# Side-chain substitutions in a minibinder against catabolite repression HPr

The target was catabolite repression HPr from Eubacteriales.

Target sequence: MLNYKVTVRNPSGLHLRPAGLLCGEAIKYKSSVTFQYDGGTANAKSVLSVLGACVKSGDEITLICDGEDEQAAIDALASLIESGLGE

Starting binder sequence: SNEEEEIIRKLAEEMAELAIEFRDESAEVKRHWIRDFEEFLEEYPDMPEDAREKVEKAIDFLRSAL

Folding the sequences together gives this model.
Amino acid sequence: MLNYKVTVRNPSGLHLRPAGLLCGEAIKYKSSVTFQYDGGTANAKSVLSVLGACVKSGDEITLICDGEDEQAAIDALASLIESGLGE
Amino acid sequence: SNEEEEIIRKLAEEMAELAIEFRDESAEVKRHWIRDFEEFLEEYPDMPEDAREKVEKAIDFLRSAL
């Protein structure tokens, strides 16, 4: 299990297209992919869970990847978030 | 409750917008979202009719784009 703390900096936060991009990347991995936010824990493989977290620009989240490909998952997702989620 | 219904309506609108924006996404991703959306309908069987229609339309749109 790997944890990585990252700040969401794209203007939309995890809403609509950024949420879809995050979820679309997460489902490629066999590992579980979740994140902690102020209101709880979200499943990054469920676009509804990501949208329901209501993560805004400037919010900090903690990625949690656990499984056989956890290092590849956390690297890819951290990079995607740090690149601005297509914004 | 009124607050719960408002949250459900907001999510349904976002699901409809997401379906349109990601119509060209891979079939695997679209099937995953269809399953998520269907589970949402099952979890909230008494949701407002306008929200239900938006979610059902989003599912149909994703299926047609597979």

All structures and binding outcomes below were computed, not measured.

## The helical surface around target G20 and I27

H32W, on binder helix 2, was a probable wash for predicted binding, so the starting design remained the parent sequence. The histidine had rested against target I27 and hydrogen-bonded to the backbone of target K45. Tryptophan kept both interactions and also leaned on K45. Both rings carry an NH that can donate a hydrogen bond, which may be why they served about equally well.

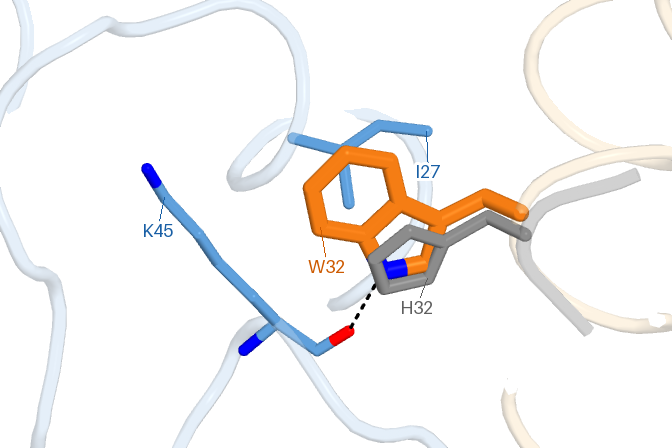
H32W beside target I27 and K45, with the old side chain in gray, the new one in orange and target residues in blue. In every panel, a dashed line is a polar contact in that particular model; the text goes by what most predictions agree on, which may be fewer bonds.

With W33T, the binder's predicted hold on the target loosened. The tryptophan had covered target G20, C23 and V47, whereas the mutant could not be placed reliably on the target. Glycine leaves an open patch on a helix that a broad ring can lie across, and threonine was probably too short to do so.

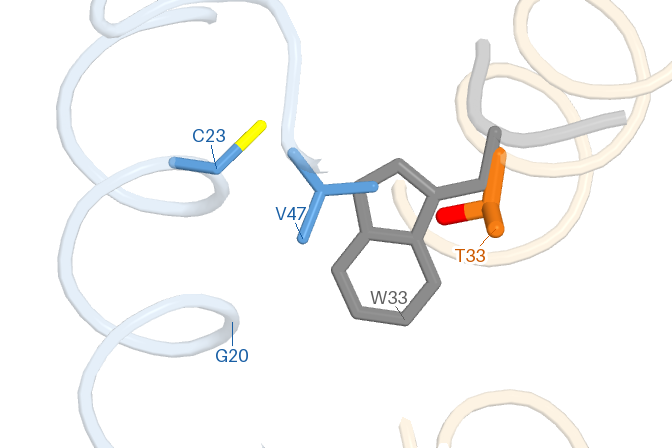
W33T with target G20, C23 and V47.

F22Q, on binder helix 1, was predicted to impair binding. The phenylalanine had lain against target R17, G20 and L21, and the glutamine mutant gave no trustworthy pose. A flexible, polar amide was presumably a poor replacement for a ring on this largely nonpolar patch.

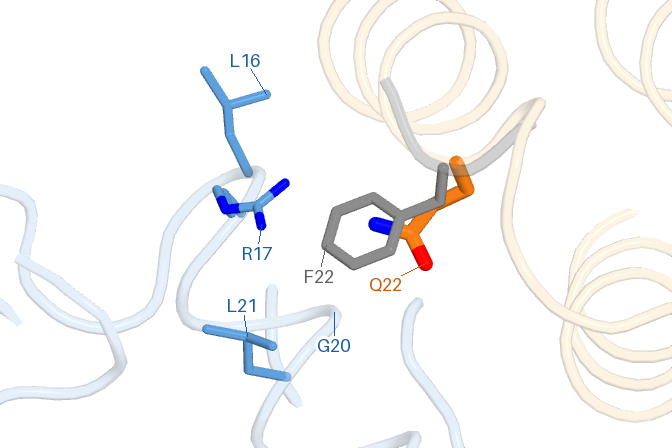
F22Q with target L16, R17, G20 and L21.

## The stretch from target K45 to L48

With D36Y installed on helix 2, the design was expected to be an inferior binder. The aspartate had touched target S46 and formed hydrogen bonds with it and with the backbone of target V47. A target helix begins here, and the exposed backbone NH groups at such a site suit a carboxylate. Bulky, neutral tyrosine probably could not fill that role, although its contacts were uncertain for lack of a dependable pose.

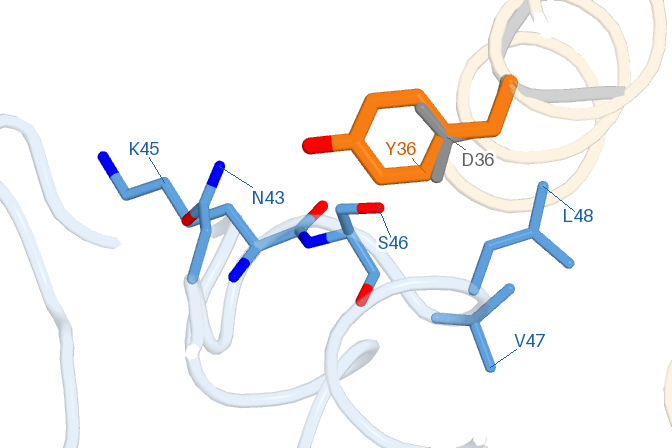
D36Y laid onto the earlier design's pose, with target N43, K45, S46, V47 and L48.

With F37G present on helix 2, the binder's modelled grip held about level, and the parent sequence stayed as it was. The phenylalanine had contacted target L48, and glycine has no side chain to offer in its place. This suggested that the ring contributed little, but the mutant's placement was unreliable, so the evidence was weak.

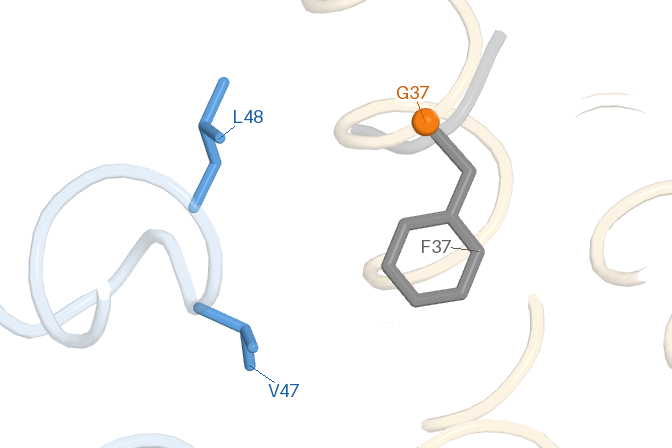
F37G with target V47 and L48.

## Binder helix 1 near target L51

L11R brought a large predicted improvement, and this mutant became the parent sequence. The leucine had only grazed target L51 and G52, and the arginine made similarly light contact with those residues and target L48. Elsewhere, binder E28 came to rest on target I27, while binder H32 lost its hydrogen bond to the target K45 backbone. These contacts did not explain so large a gain. Arginine may suit an interface edge, where its stem can lie near nonpolar residues while its charged tip stays in water.

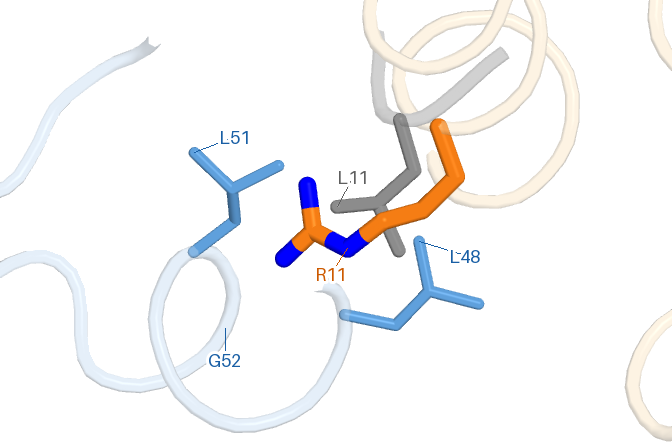
L11R with target L48, L51 and G52.

## Binder helix 2 opposite target S46 and L48

With D36S, the computed hold weakened relative to the new parent sequence. Serine gave up the aspartate's hydrogen bond and packing with target S46 and merely brushed target L48. Binder H32 regained its backbone hydrogen bond, but binder E28 and F37 drew away from target I27 and L48, respectively. Together with the tyrosine result, this suggested that a hydroxyl could not replace the carboxylate.

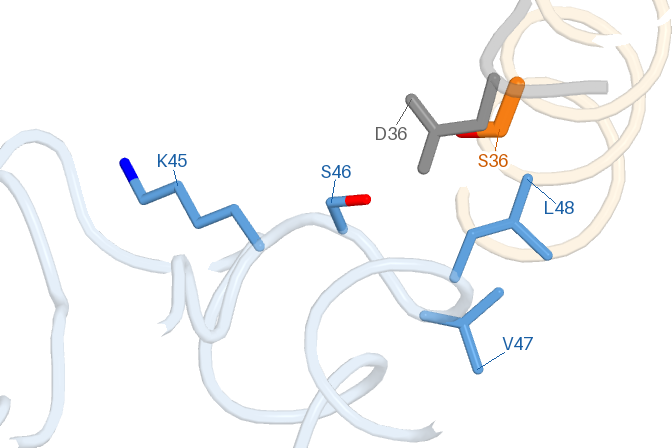
D36S with target K45, S46, V47 and L48.

F40V was predicted to impair binding severely. The phenylalanine had pressed against target L48, which the shorter valine hardly reached. Binder D36 also lost its hydrogen bond and packing with target S46, although binder H32 recovered its bond to target K45. The ring probably helped bury the target leucine, and valine's poorer fit to a helix may have added to the cost.

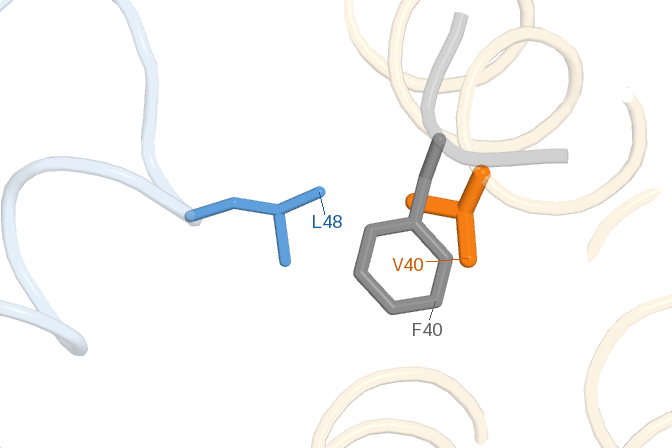
F40V with target L48.

## Binder helix 2 along target G20 to I27

With W33Y installed, the design was modelled as a far inferior binder. Tyrosine kept the contact with target V47 and hydrogen-bonded to the backbone of target G20, but it lacked the tryptophan's packing against G20 and C23. Binder F22, E28 and V29 also lost their contacts with target L21, I27 and G24, respectively, while the binder H32 hydrogen bond returned. As with threonine, the likely deficit was the indole's broad surface, for which added hydrogen bonds did not appear to compensate.

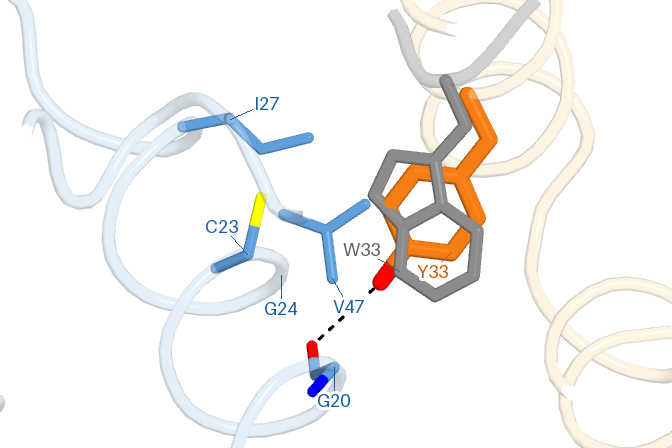
W33Y with target G20, C23, G24, I27 and V47.

Once V29L was present, the binder's predicted hold tightened, and the substitution joined L11R in the parent sequence. The valine had sat against target G24, and leucine reached both G24 and I27. Binder H32 regained its bond to the target K45 backbone, while binder D36 lost its hydrogen bond and packing with target S46. Leucine's longer nonpolar reach and greater liking for helices may have outweighed that loss.

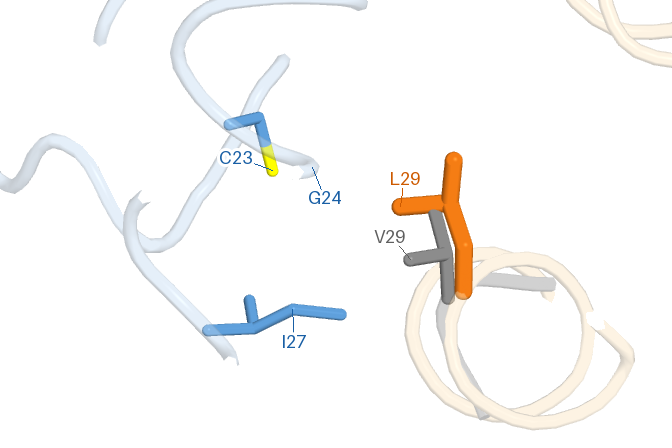
V29L with target C23, G24 and I27.

H32P caused a large predicted impairment. Proline still touched target I27 but lost the histidine's hydrogen bond to the target K45 backbone. Binder E28 and L29 came away from target I27, and binder R11 from target L51, although binder D36 gained a hydrogen bond to target S46 and contact with L48. Unlike the tolerated tryptophan, proline cannot donate a hydrogen bond, and it probably distorted helix 2 as well.

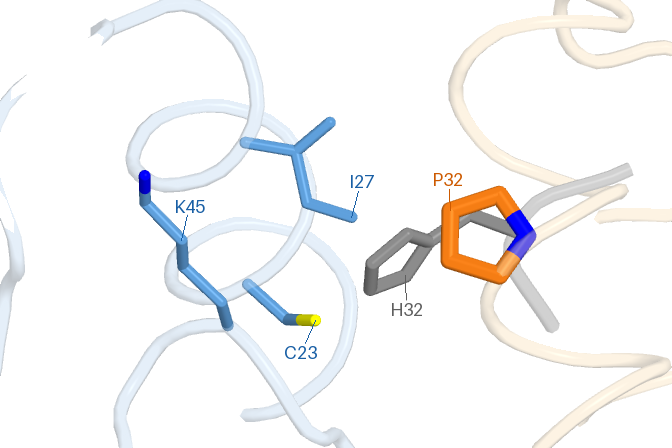
H32P with target C23, I27 and K45.

## Binder position 11 and target L51

With R11V, the modelled hold on the target loosened sharply. In the parent sequence the arginine had settled against target L51, and valine did the same. Binder E17, L18 and E28 lost contact with target L16, V47 and I27, respectively. In exchange, binder E14 bonded to the target L16 backbone, and binder D36 engaged target S46 and the V47 backbone. These mixed changes gave no clear explanation, but touching L51 was apparently not enough.

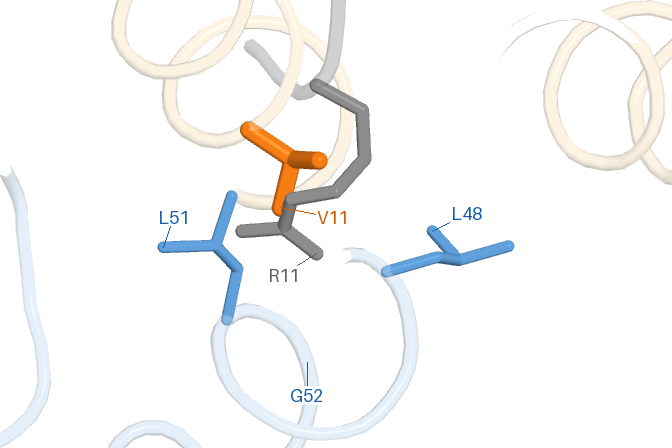
R11V with target L48, L51 and G52.

R11L, which restored the starting residue, was predicted to impair binding greatly. Leucine also kept the contact with target L51. Binder D36 gained interactions with target S46 and the V47 backbone, while binder L18 again parted from target V47. Both nonpolar residues had fared much worse than arginine, which pointed to its charge or length, perhaps as a counterweight to the many glutamates on binder helix 1. The contacts did not establish this, and R11 stayed in the parent sequence.

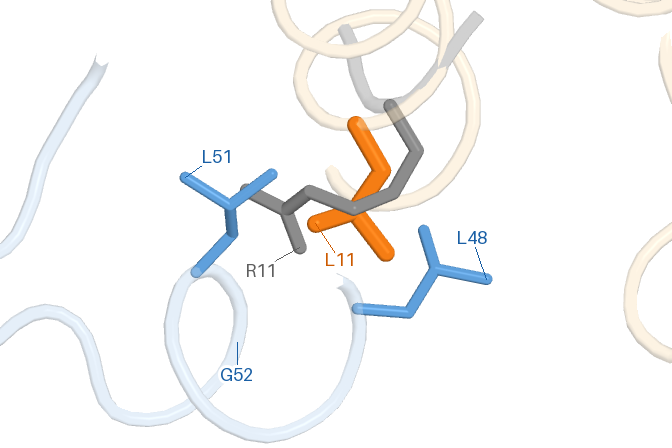
R11L with target L48, L51 and G52.

## The start of the target helix at V47 and L48

With F37Y installed, the design was expected to be a much poorer binder. The phenylalanine had rested on target L48, whereas tyrosine only skimmed V47 and L48, and binder E28 left target I27. Since glycine had seemed tolerable in the starting design, lost packing alone was an unlikely cause. The added hydroxyl may instead have been hard to accommodate in a tight, nonpolar space.

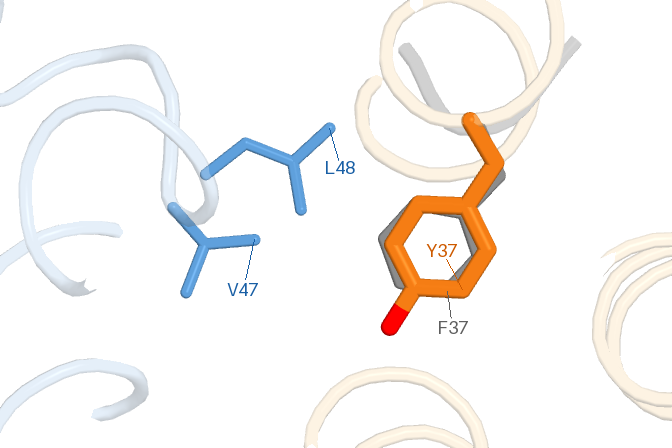
F37Y with target V47 and L48.

With D36E present, the binder's computed grip tightened, and the substitution was carried forward with L11R and V29L. In the parent sequence the aspartate had made only glancing contact with target K45 through L48. Glutamate hydrogen-bonded to target S46 and the backbones of V47 and L48, and lay against S46 and L48. Its extra methylene probably let the carboxylate reach the start of the target helix, supplying a charge that serine and tyrosine lacked.

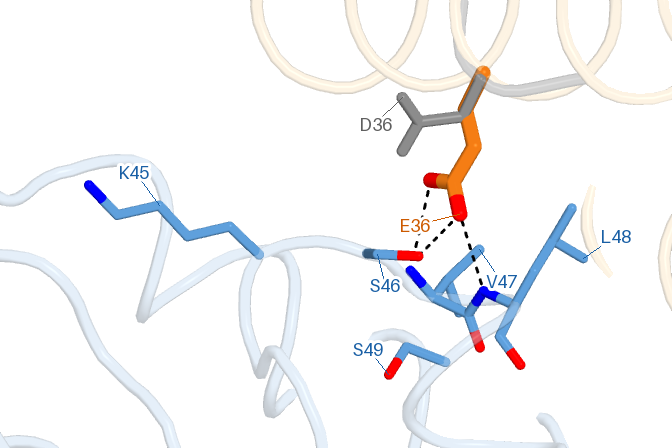
D36E with target K45, S46, V47, L48 and S49.

## Binder position 29 against target G24 and I27

L29A amounted to a large predicted impairment, and the parent sequence was retained. The leucine had spanned target G24 and I27, but alanine scarcely reached I27. Binder L18 and E28 also lost contact with target L16 and I27, respectively. Alanine favors helices too, so leucine's advantage over both alanine and valine more likely came from its reach.

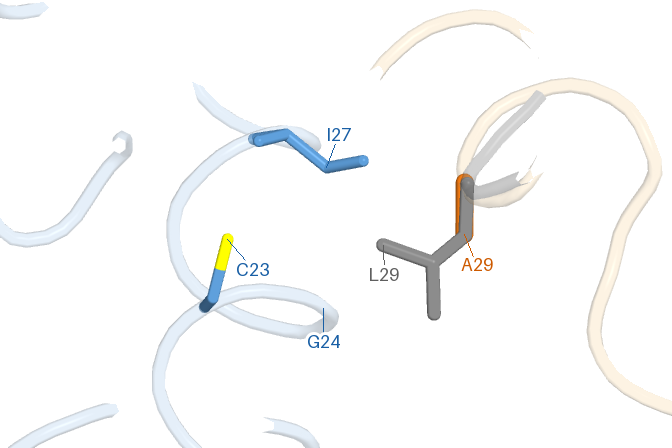
L29A with target C23, G24 and I27.

## The whole interface

The best design carried L11R/V29L/D36E. It was predicted to bind far better than the starting design, and its interface was modelled with confidence.

Final binder sequence: SNEEEEIIRKRAEEMAELAIEFRDESAELKRHWIREFEEFLEEYPDMPEDAREKVEKAIDFLRSAL

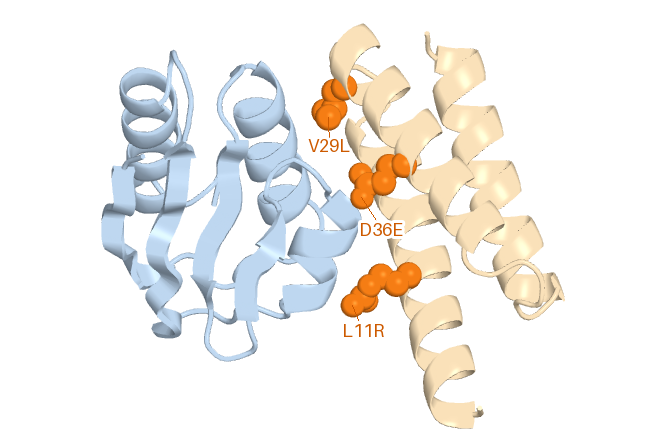
The final complex, with the target in pale blue, the binder in pale orange and the side chains of L11R/V29L/D36E as orange spheres.

The predictions favored large nonpolar side chains along the target helix from G20 to I27. Binder F22 and W33 covered the surface around target G20, and binder L29 bridged target G24 and I27. Binder position 32 accepted histidine or tryptophan, each able to bond to the target K45 backbone. Around target S46 to L48, the preference was for glutamate at binder position 36 and phenylalanine at 40, with F37 the safer choice between them. Arginine was strongly favored at binder position 11, for reasons the contacts left open.

Binder E14, M15, E17 and L18 added packing across target H15, L16, V47, L48 and L51, and binder E21 formed a salt bridge with target R17. None of these positions was substituted, so their preferences remained untested.

On the binder, the predictions argued against smaller side chains at 22, 29, 33 and 40, proline at 32, serine or tyrosine at 36, tyrosine at 37, and valine or leucine at 11.